# Side-chain changes in a minibinder against a dTTP/UTP pyrophosphatase

The starting design is a 64-residue minibinder that lays its second helix and second strand against a dTTP/UTP pyrophosphatase from Deinococci. All structures and binding effects described here come from computational prediction, not from experiment.

Target sequence: MDPRIVLASRSPRRLALLVSIGLDVEVAPADVPETRGAGEPPSDMVARLARDKARAVAERFTGALVIAADTTVAIDDEVLEKPRDAHENTAFLRRLAGRTHVVHTGHCLMLDGRSAREVRTTEVRFRPLDDAEIGWYVASGEGLDKAGGYAVQGLGACLVDTIAGCYTNVVGLSLPSVIASARGLGVRLV

Starting design: MRRVRIRPRGPVPEEARRRFRSLEEEFNYLRRNGADLEDLIRILQLAQELAEENGVLFSLGFPR

Computed backbone of the complex, before any changes:
């Protein structure tokens, strides 16, 4: 039996990923506070936020498989949120240039009162960047609505040297994690 | 390639319904012509914004 799939996210990136593997998806964004706990590790933060989003939406969609996620970028254990403006975007790219950072995505799937949760962590290494390249990328505006100030799936592919882990995790939703979590709940998505 | 439907989940004005159909047509055109993920994401972002402007949810799916 194939339950309806509800994405508890406003992210068009997560929606695009799910549709890319042939899934019928209803979108029902969650309205939950995204405050960080004092001293909360980034991986715990994304796990908690994904769970909160899934729970909030699951109450409205009986019998549906609810998928929620939360993604953050961290370097030196410091979270890089969405940049406030082009200046902050530039500062983020300068910090990431020539270094390895991590992308954590928390996943929470819920079906009929049961849940499956996973945090997926992926290492991303940027090549060295000069000021002209950073200026070029920031001028595109591509990174302004994204944690860490870049999109691996777009022009930001030019910044990334290597990925050790899950590519879709870096985009915003680990498809392997979603597929495995759904199977843990008795649902075969693929 | 299977067409994707982009549909509002609730009543919307005729103008908004036409805009959902236009986004659906563009999304499928881009898919058929091998557009990268970021181009497809932009269309879905516009669909999300249109849904919010009209106080409805929306869905993506494939015809049976």
């Amino acid at each position: 039996m194939d339950p309806r799939i509800v994405l508890a996210s406003r992210s068009p990136r997560r929606l695009a990923l799910l549709v890319s593997i042939g899934l019928d998806v209803e979108v029902a964004p969650a309205d939950v506070p995204e405050t960080r706990g004092a001293g909360e590790p980034p991986s715990d933060m994304v796990a908690r936020l994904a769970r909160d989003k899934a729970r909030a939406v699951a109450e409205r969609f009986t019998g549906a498989l609810v998928i929620a996620a939360d993604t953050t970028v961290a370097i030196d254990d410091e979270v890089l949120e969405k940049p406030r403006d082009a200046h902050e975007n530039t500062a983020f790219l300068r910090r990431l240039a020539g270094r390895t950072h991590v992308v954590h995505t928390g996943h929470c799937l819920m079906l009929d009162g049961r849940s499956a949760r996973e945090v997926r962590t992926t290492e991303v290494r940027f090549r060295p960047l000069d000021d002209a390249e950073i200026g070029w990328y920031v001028a595109s505006g591509e990174g302004l609505d994204k944690a860490g100030g870049y999109a691996v799936q777009g022009l930001g592919a030019c910044l990334v040297d290597t990925i050790a882990g899950c590519y879709t995790n870096v985009v915003g939703l680990s498809l392997p994690s979603v597929i495995a979590s759904a199977r843990g709940l008795g649902v075969r998505l693929v | 390639m299977r067409r994707v439907r982009i549909r509002p989940r609730g009543p919307v004005p005729e103008e908004a319904r036409r805009r959902f159909r236009s986004l659906e047509e563009e999304f499928n055109y881009l898919r058929r012509n091998g557009a990268d993920l970021e181009d497809l994401i932009r269309i879905l972002q516009l669909a999300q914004e249109l849904a919010e402007e009209n106080g409805v949810l929306f869905s993506l799916g494939f015809p049976r």

The binder's helix covers target Pro12, Arg13, Leu15 and Ala16, with salt bridges to target Arg10 and Lys146 on either side. The binder's strand pairs with a target strand through backbone hydrogen bonds to Val25 and Val27, and the loop that follows rests near target Gly22. Each variant makes one change to the running best, which is initially the starting design.

## F62V

Binder Phe62, in the C-terminal loop, lies against target Val19, Gly22 and Leu23 and forms a backbone hydrogen bond to Asp24. The predicted affinity of the F62V variant, set against the running best, comes out far behind. No reliable pose emerges, perhaps because valine is too short to cover this patch.

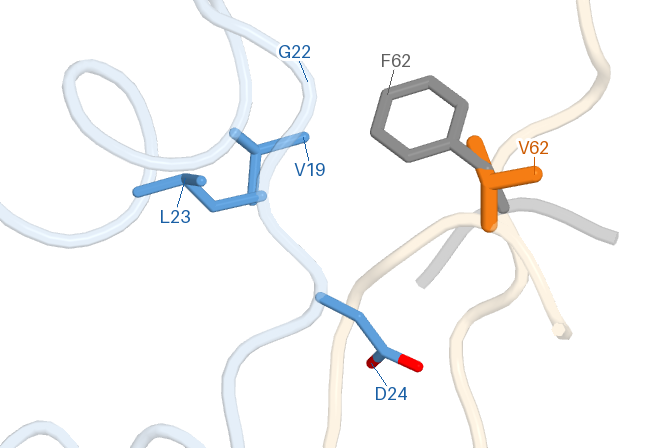
F62V beside target Val19, Gly22, Leu23 and Asp24, with the old side chain gray, the new one orange and target residues blue. Only one of the repeated predictions is pictured each time, with dashes for its possible hydrogen bonds; only those that persist from model to model count as bonds in the text.

## L60R

Binder Leu60, on the second strand, touches target Leu15 and Val19 and pairs with the backbone of Val25. Against the running best, the L60R variant loses heavily on predicted affinity. Its placement becomes uncertain, probably because a long, charged side chain is costly to bury against nonpolar residues.

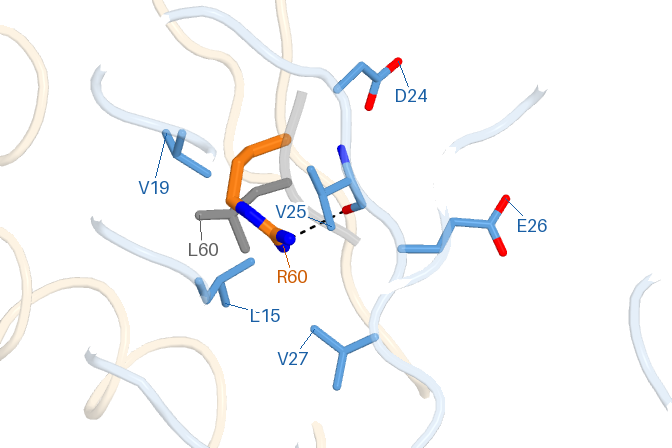
L60R near target Leu15, Val19 and Val25.

## F62Q

This change puts a polar amide in place of the binder ring that covers target Val19, Gly22 and Leu23. Once F62Q is made, the binder is expected to grip the target more loosely than the running best does. The backbone hydrogen bond to target Asp24 survives but the packing disappears, suggesting that the side chain matters in its own right.

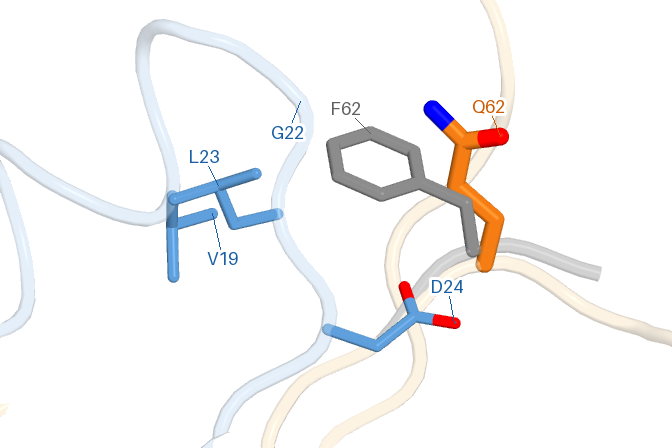
F62Q with target Val19, Gly22, Leu23 and Asp24.

## Q45N

Binder Gln45, on the second helix, rests on target Pro12. For the Q45N variant, the interface is predicted to bind far better, and this becomes the running best. The shorter amide only grazes Pro12. Elsewhere, binder Arg7 forms a salt bridge with target Asp24, binder Arg9 meets target Glu26, and binder Glu38 trades its bonds to target Lys146 and Gln153 for a salt bridge with Arg13. Binder Leu44 leaves target Ala16. The local contact does not explain the gain, which may reflect this wider resettling.

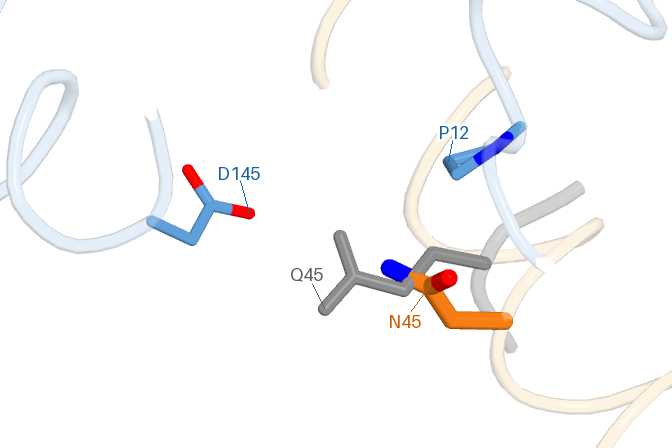
Q45N with target Pro12 and Asp145.

## V4Y

Binder Val4, in a loop near the N-terminus, touches target Val19. The computed affinity of the V4Y variant falls far behind that of the running best. The binder has no dependable placement, possibly because tyrosine is too bulky for the space that valine occupies.

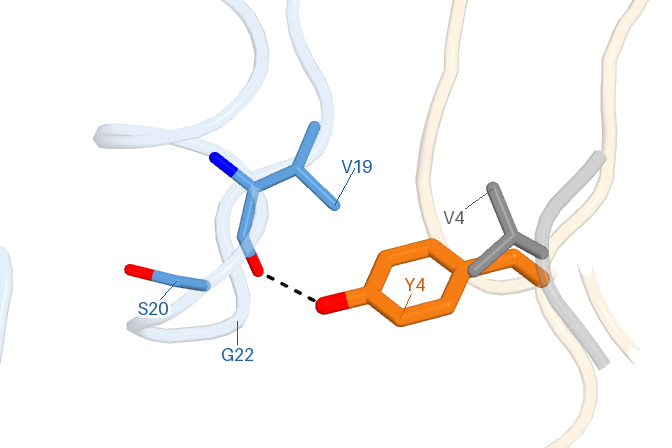
V4Y near target Val19, Ser20 and Gly22.

## L57K

In the running best, binder Leu57, just before the second strand, contacts target Glu26, Ala28 and Phe61. Against that design, the L57K variant loses by a wide margin on modelled affinity. No clear binding mode remains. Although lysine could in principle pair with target Glu26, leucine's nonpolar packing appears to matter more.

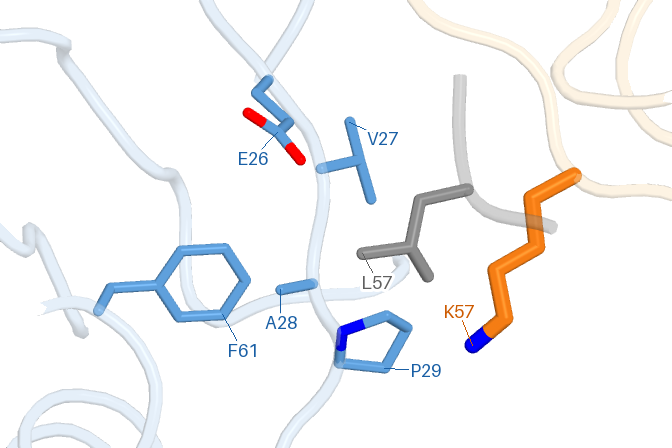
L57K beside target Glu26, Ala28 and Phe61.

## L57D

Here a short, acidic residue replaces the same leucine over target Glu26, Ala28 and Phe61. With L57D, the binder is predicted to hold the target far more loosely than the running best does. The pose is again unresolved. Failure with either charge points to lost hydrophobic contact, and repulsion from target Glu26 may add to the cost.

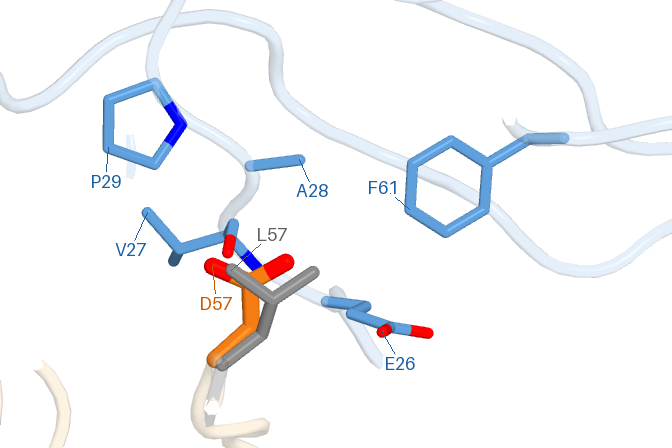
L57D laid onto the earlier design's pose, near target Glu26, Ala28 and Phe61.

## L37F

Binder Leu37, early in the second helix, touches target Gln153. The modelled interface of the L37F variant binds better, and the change is carried forward. The ring keeps that contact and reaches target Arg13 and Ala16, while binder Gln48 meets target Arg10. Broader coverage of the target helix may contribute to the gain.

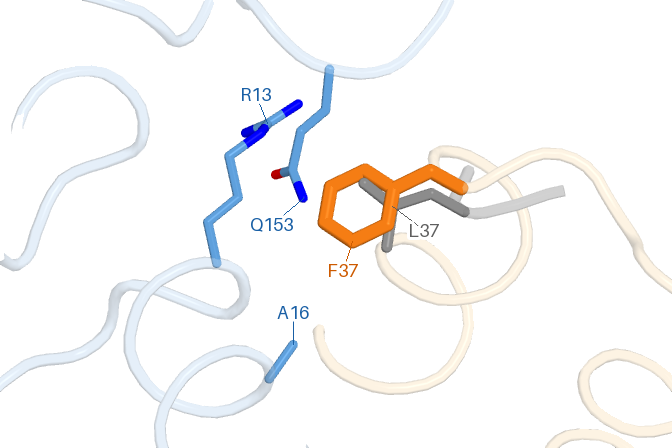
L37F with target Arg13, Ala16 and Gln153.

## I41V

Binder Ile41, one helical turn further along, sits on target Pro12 and Arg13. The predicted affinity of the I41V variant comes out even with the running best, so isoleucine stays. Valine keeps both contacts, suggesting that the extra carbon is dispensable. New contacts from binder Phe37 to target Val171 and from binder Arg64 to the backbone of target Asp2 bring no evident benefit.

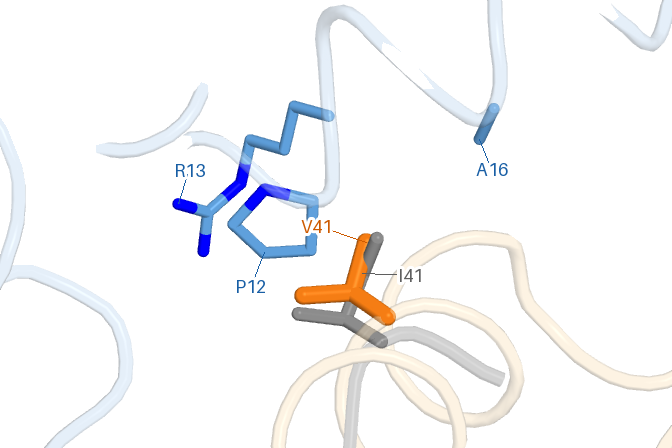
I41V beside target Pro12, Arg13 and Ala16.

## S59V

Binder Ser59, on the second strand, only brushes target Val25 and Glu26. Against the running best, the S59V variant loses heavily on computed affinity. It cannot be placed reliably. Valine usually suits strands, and serine's light contacts do not explain so large a loss.

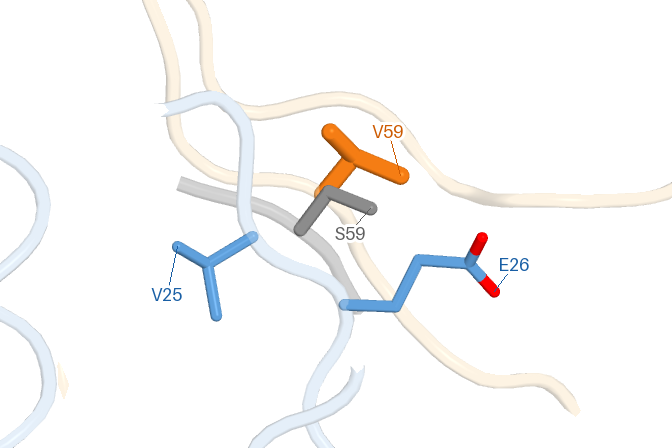
S59V near target Val25 and Glu26.

## F62M

Binder Phe62 now covers target Val19 and Gly22 and retains its backbone hydrogen bond to Asp24. Once F62M is made, the predicted grip is looser than that of the running best. Methionine merely skims the patch, and the hydrogen bond is lost. Together with the valine and glutamine variants, this suggests that the site prefers a broad, flat ring.

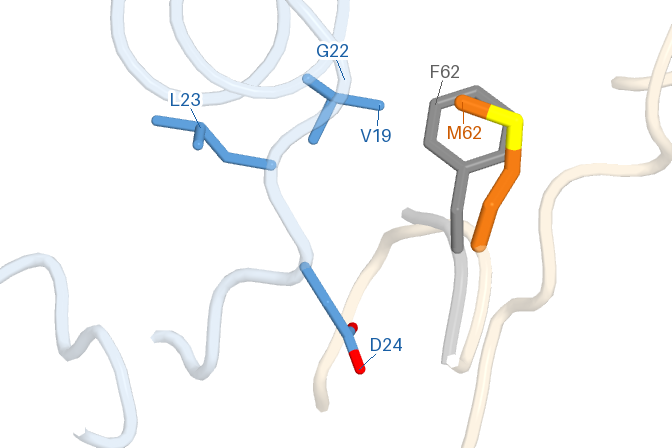
F62M with target Val19, Gly22, Leu23 and Asp24.

## E38F

Binder Glu38, on the second helix, forms a salt bridge with target Arg13 but also lies against the like-charged target Glu142. For the E38F variant, the interface is predicted to bind worse. Phenylalanine still touches Glu142 but cannot form the bridge, which seems to be worth more than relief from the repulsion.

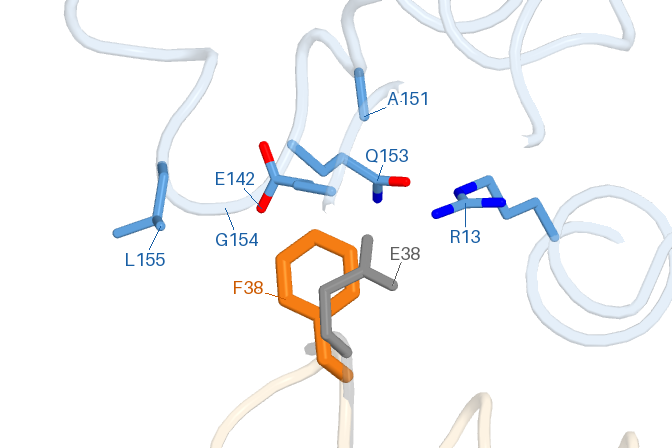
E38F near target Arg13, Glu142 and Gly154.

## N33R

Binder Asn33, on the first helix, makes no lasting contact with the target. The modelled affinity of the N33R variant comes out level with the running best, which is retained. Arginine finds no steady partner either, probably because the position lies outside the interface.

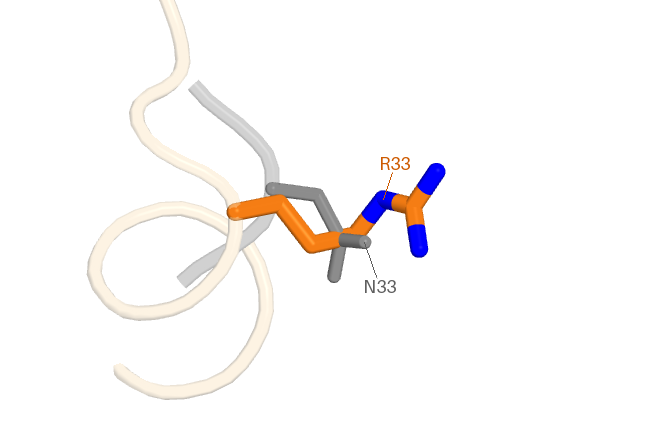
N33R, with no target residue close enough to draw.

## N45R

Binder Asn45 lies against target Pro12 in the running best. The N45R variant ties with that design on predicted affinity, and asparagine stays. Arginine forms a salt bridge with target Asp145 but approaches the positive target Arg13, so the effects may cancel. Because a long side chain does as well here, shortness alone is unlikely to explain the Q45N result.

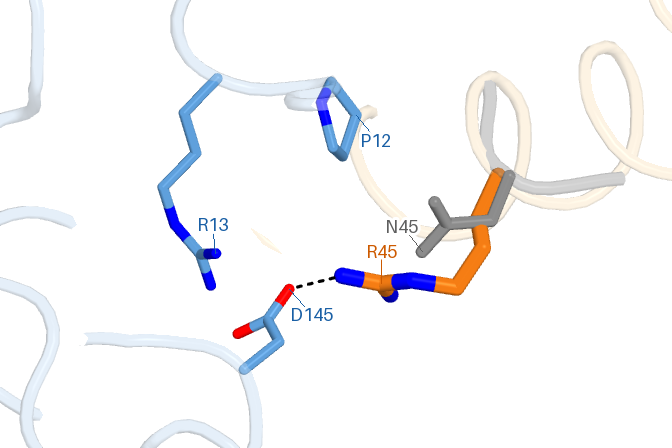
N45R beside target Pro12, Arg13 and Asp145.

## L57P

This change puts proline in the binder loop where leucine contacts target Glu26, Ala28 and Phe61. With L57P, the binder is expected to grip less tightly than the running best does. Of those contacts, only Glu26 remains. As with the charged replacements, lost nonpolar packing is a likely cause.

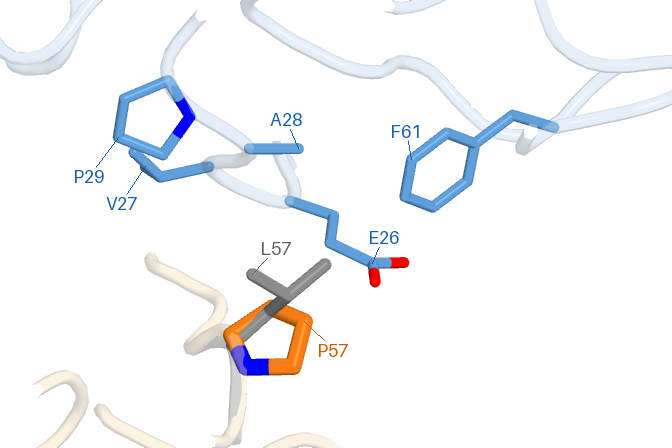
L57P with target Glu26, Ala28 and Phe61.

## P63E

Binder Pro63, near the C-terminus, rests on target Asp24. The computed interface of the P63E variant binds about as well as the running best, and the change is not kept. Glutamate has no stable contact. Binder Phe62 gains target Leu23, while binder Val4 and Arg7 lose target Val19 and Asp24, respectively, suggesting that this edge of the interface can rearrange at little cost.

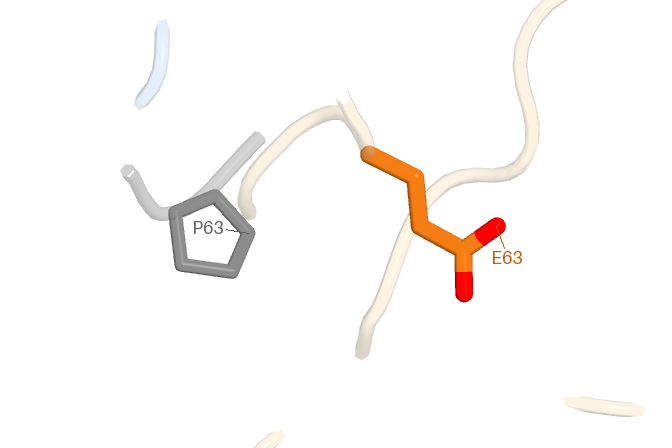
P63E, with the old binder laid onto the new pose and no target residue close enough to draw.

## F37M

Binder Phe37 spans target Arg13, Ala16 and Gln153. Set against the running best, the predicted affinity of the F37M variant comes out even, and phenylalanine stays. Methionine makes only glancing contact with Ala16 and Gln153. A ring therefore seems unnecessary, and coverage alone does not explain phenylalanine's advantage over leucine.

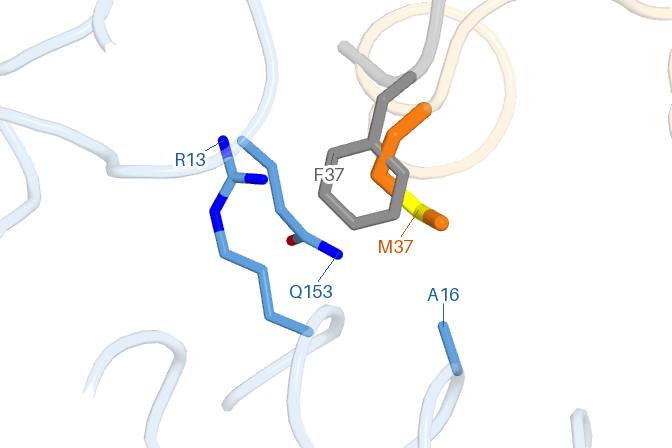
F37M near target Arg13, Ala16 and Gln153.

## L60A

This change trims the binder's strand leucine, which contacts target Leu15 and Val19 and pairs with Val25. Against the running best, the L60A variant wins on predicted affinity and is kept. Alanine gives up Val19 but retains Leu15 and the backbone hydrogen bond. Binder Phe37 exchanges target Arg13 for Leu17, while binder Glu38 and Leu44 stop packing against target Glu142 and Pro12, respectively. A small nonpolar residue may let the binder settle more comfortably, which would also fit the poor result with arginine.

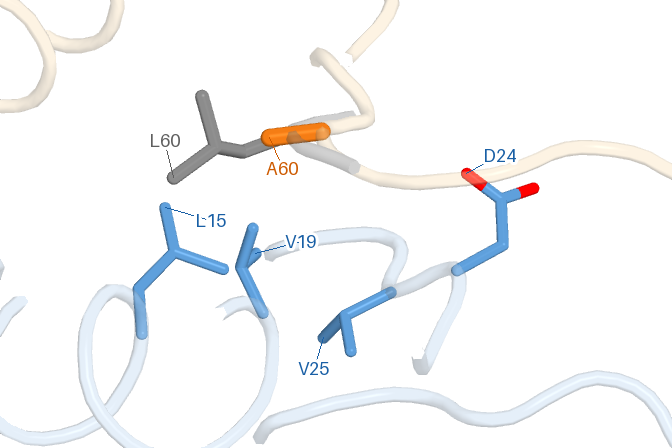
L60A beside target Leu15, Val19, Asp24 and Val25.

## L37F/Q45N/L60A

The best design overall carries L37F/Q45N/L60A. It is predicted to bind far better than the starting design, and its interface is modelled with confidence.

Final design: MRRVRIRPRGPVPEEARRRFRSLEEEFNYLRRNGADFEDLIRILNLAQELAEENGVLFSAGFPR

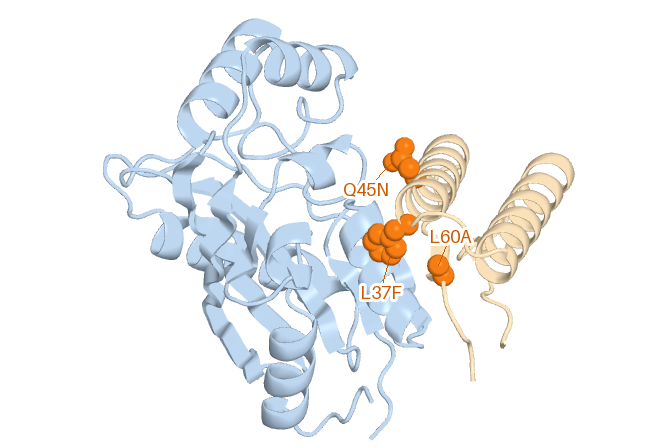
The final complex, with the target pale blue, the binder pale orange and the L37F/Q45N/L60A side chains as orange spheres.

## What the target wants from a binder

The predictions favor a binder strand that pairs with target Val25 and Val27 through positions 60 and 58, flanked by nonpolar side chains of suitable size. On the binder, alanine does best at 60, leucine at 57 over target Ala28, phenylalanine at 62 over target Gly22, and valine at 4 against target Val19.

Along the binder helix, they favor phenylalanine or methionine at 37, glutamate at 38 to pair with target Arg13, isoleucine or valine at 41 over target Pro12, and asparagine or arginine at 45. Salt bridges from binder Arg7, Arg9, Glu52 and Arg64 to target Asp24, Glu26, Arg10 and Asp2, respectively, complete the final interface, although no variant changes those residues. Binder positions 33 and 63 tolerate the replacements tried.

The predictions disfavor charge or proline at binder position 57, arginine at 60, tyrosine at 4, valine in place of serine at 59, phenylalanine in place of the acid at 38, and loss of the ring at 62.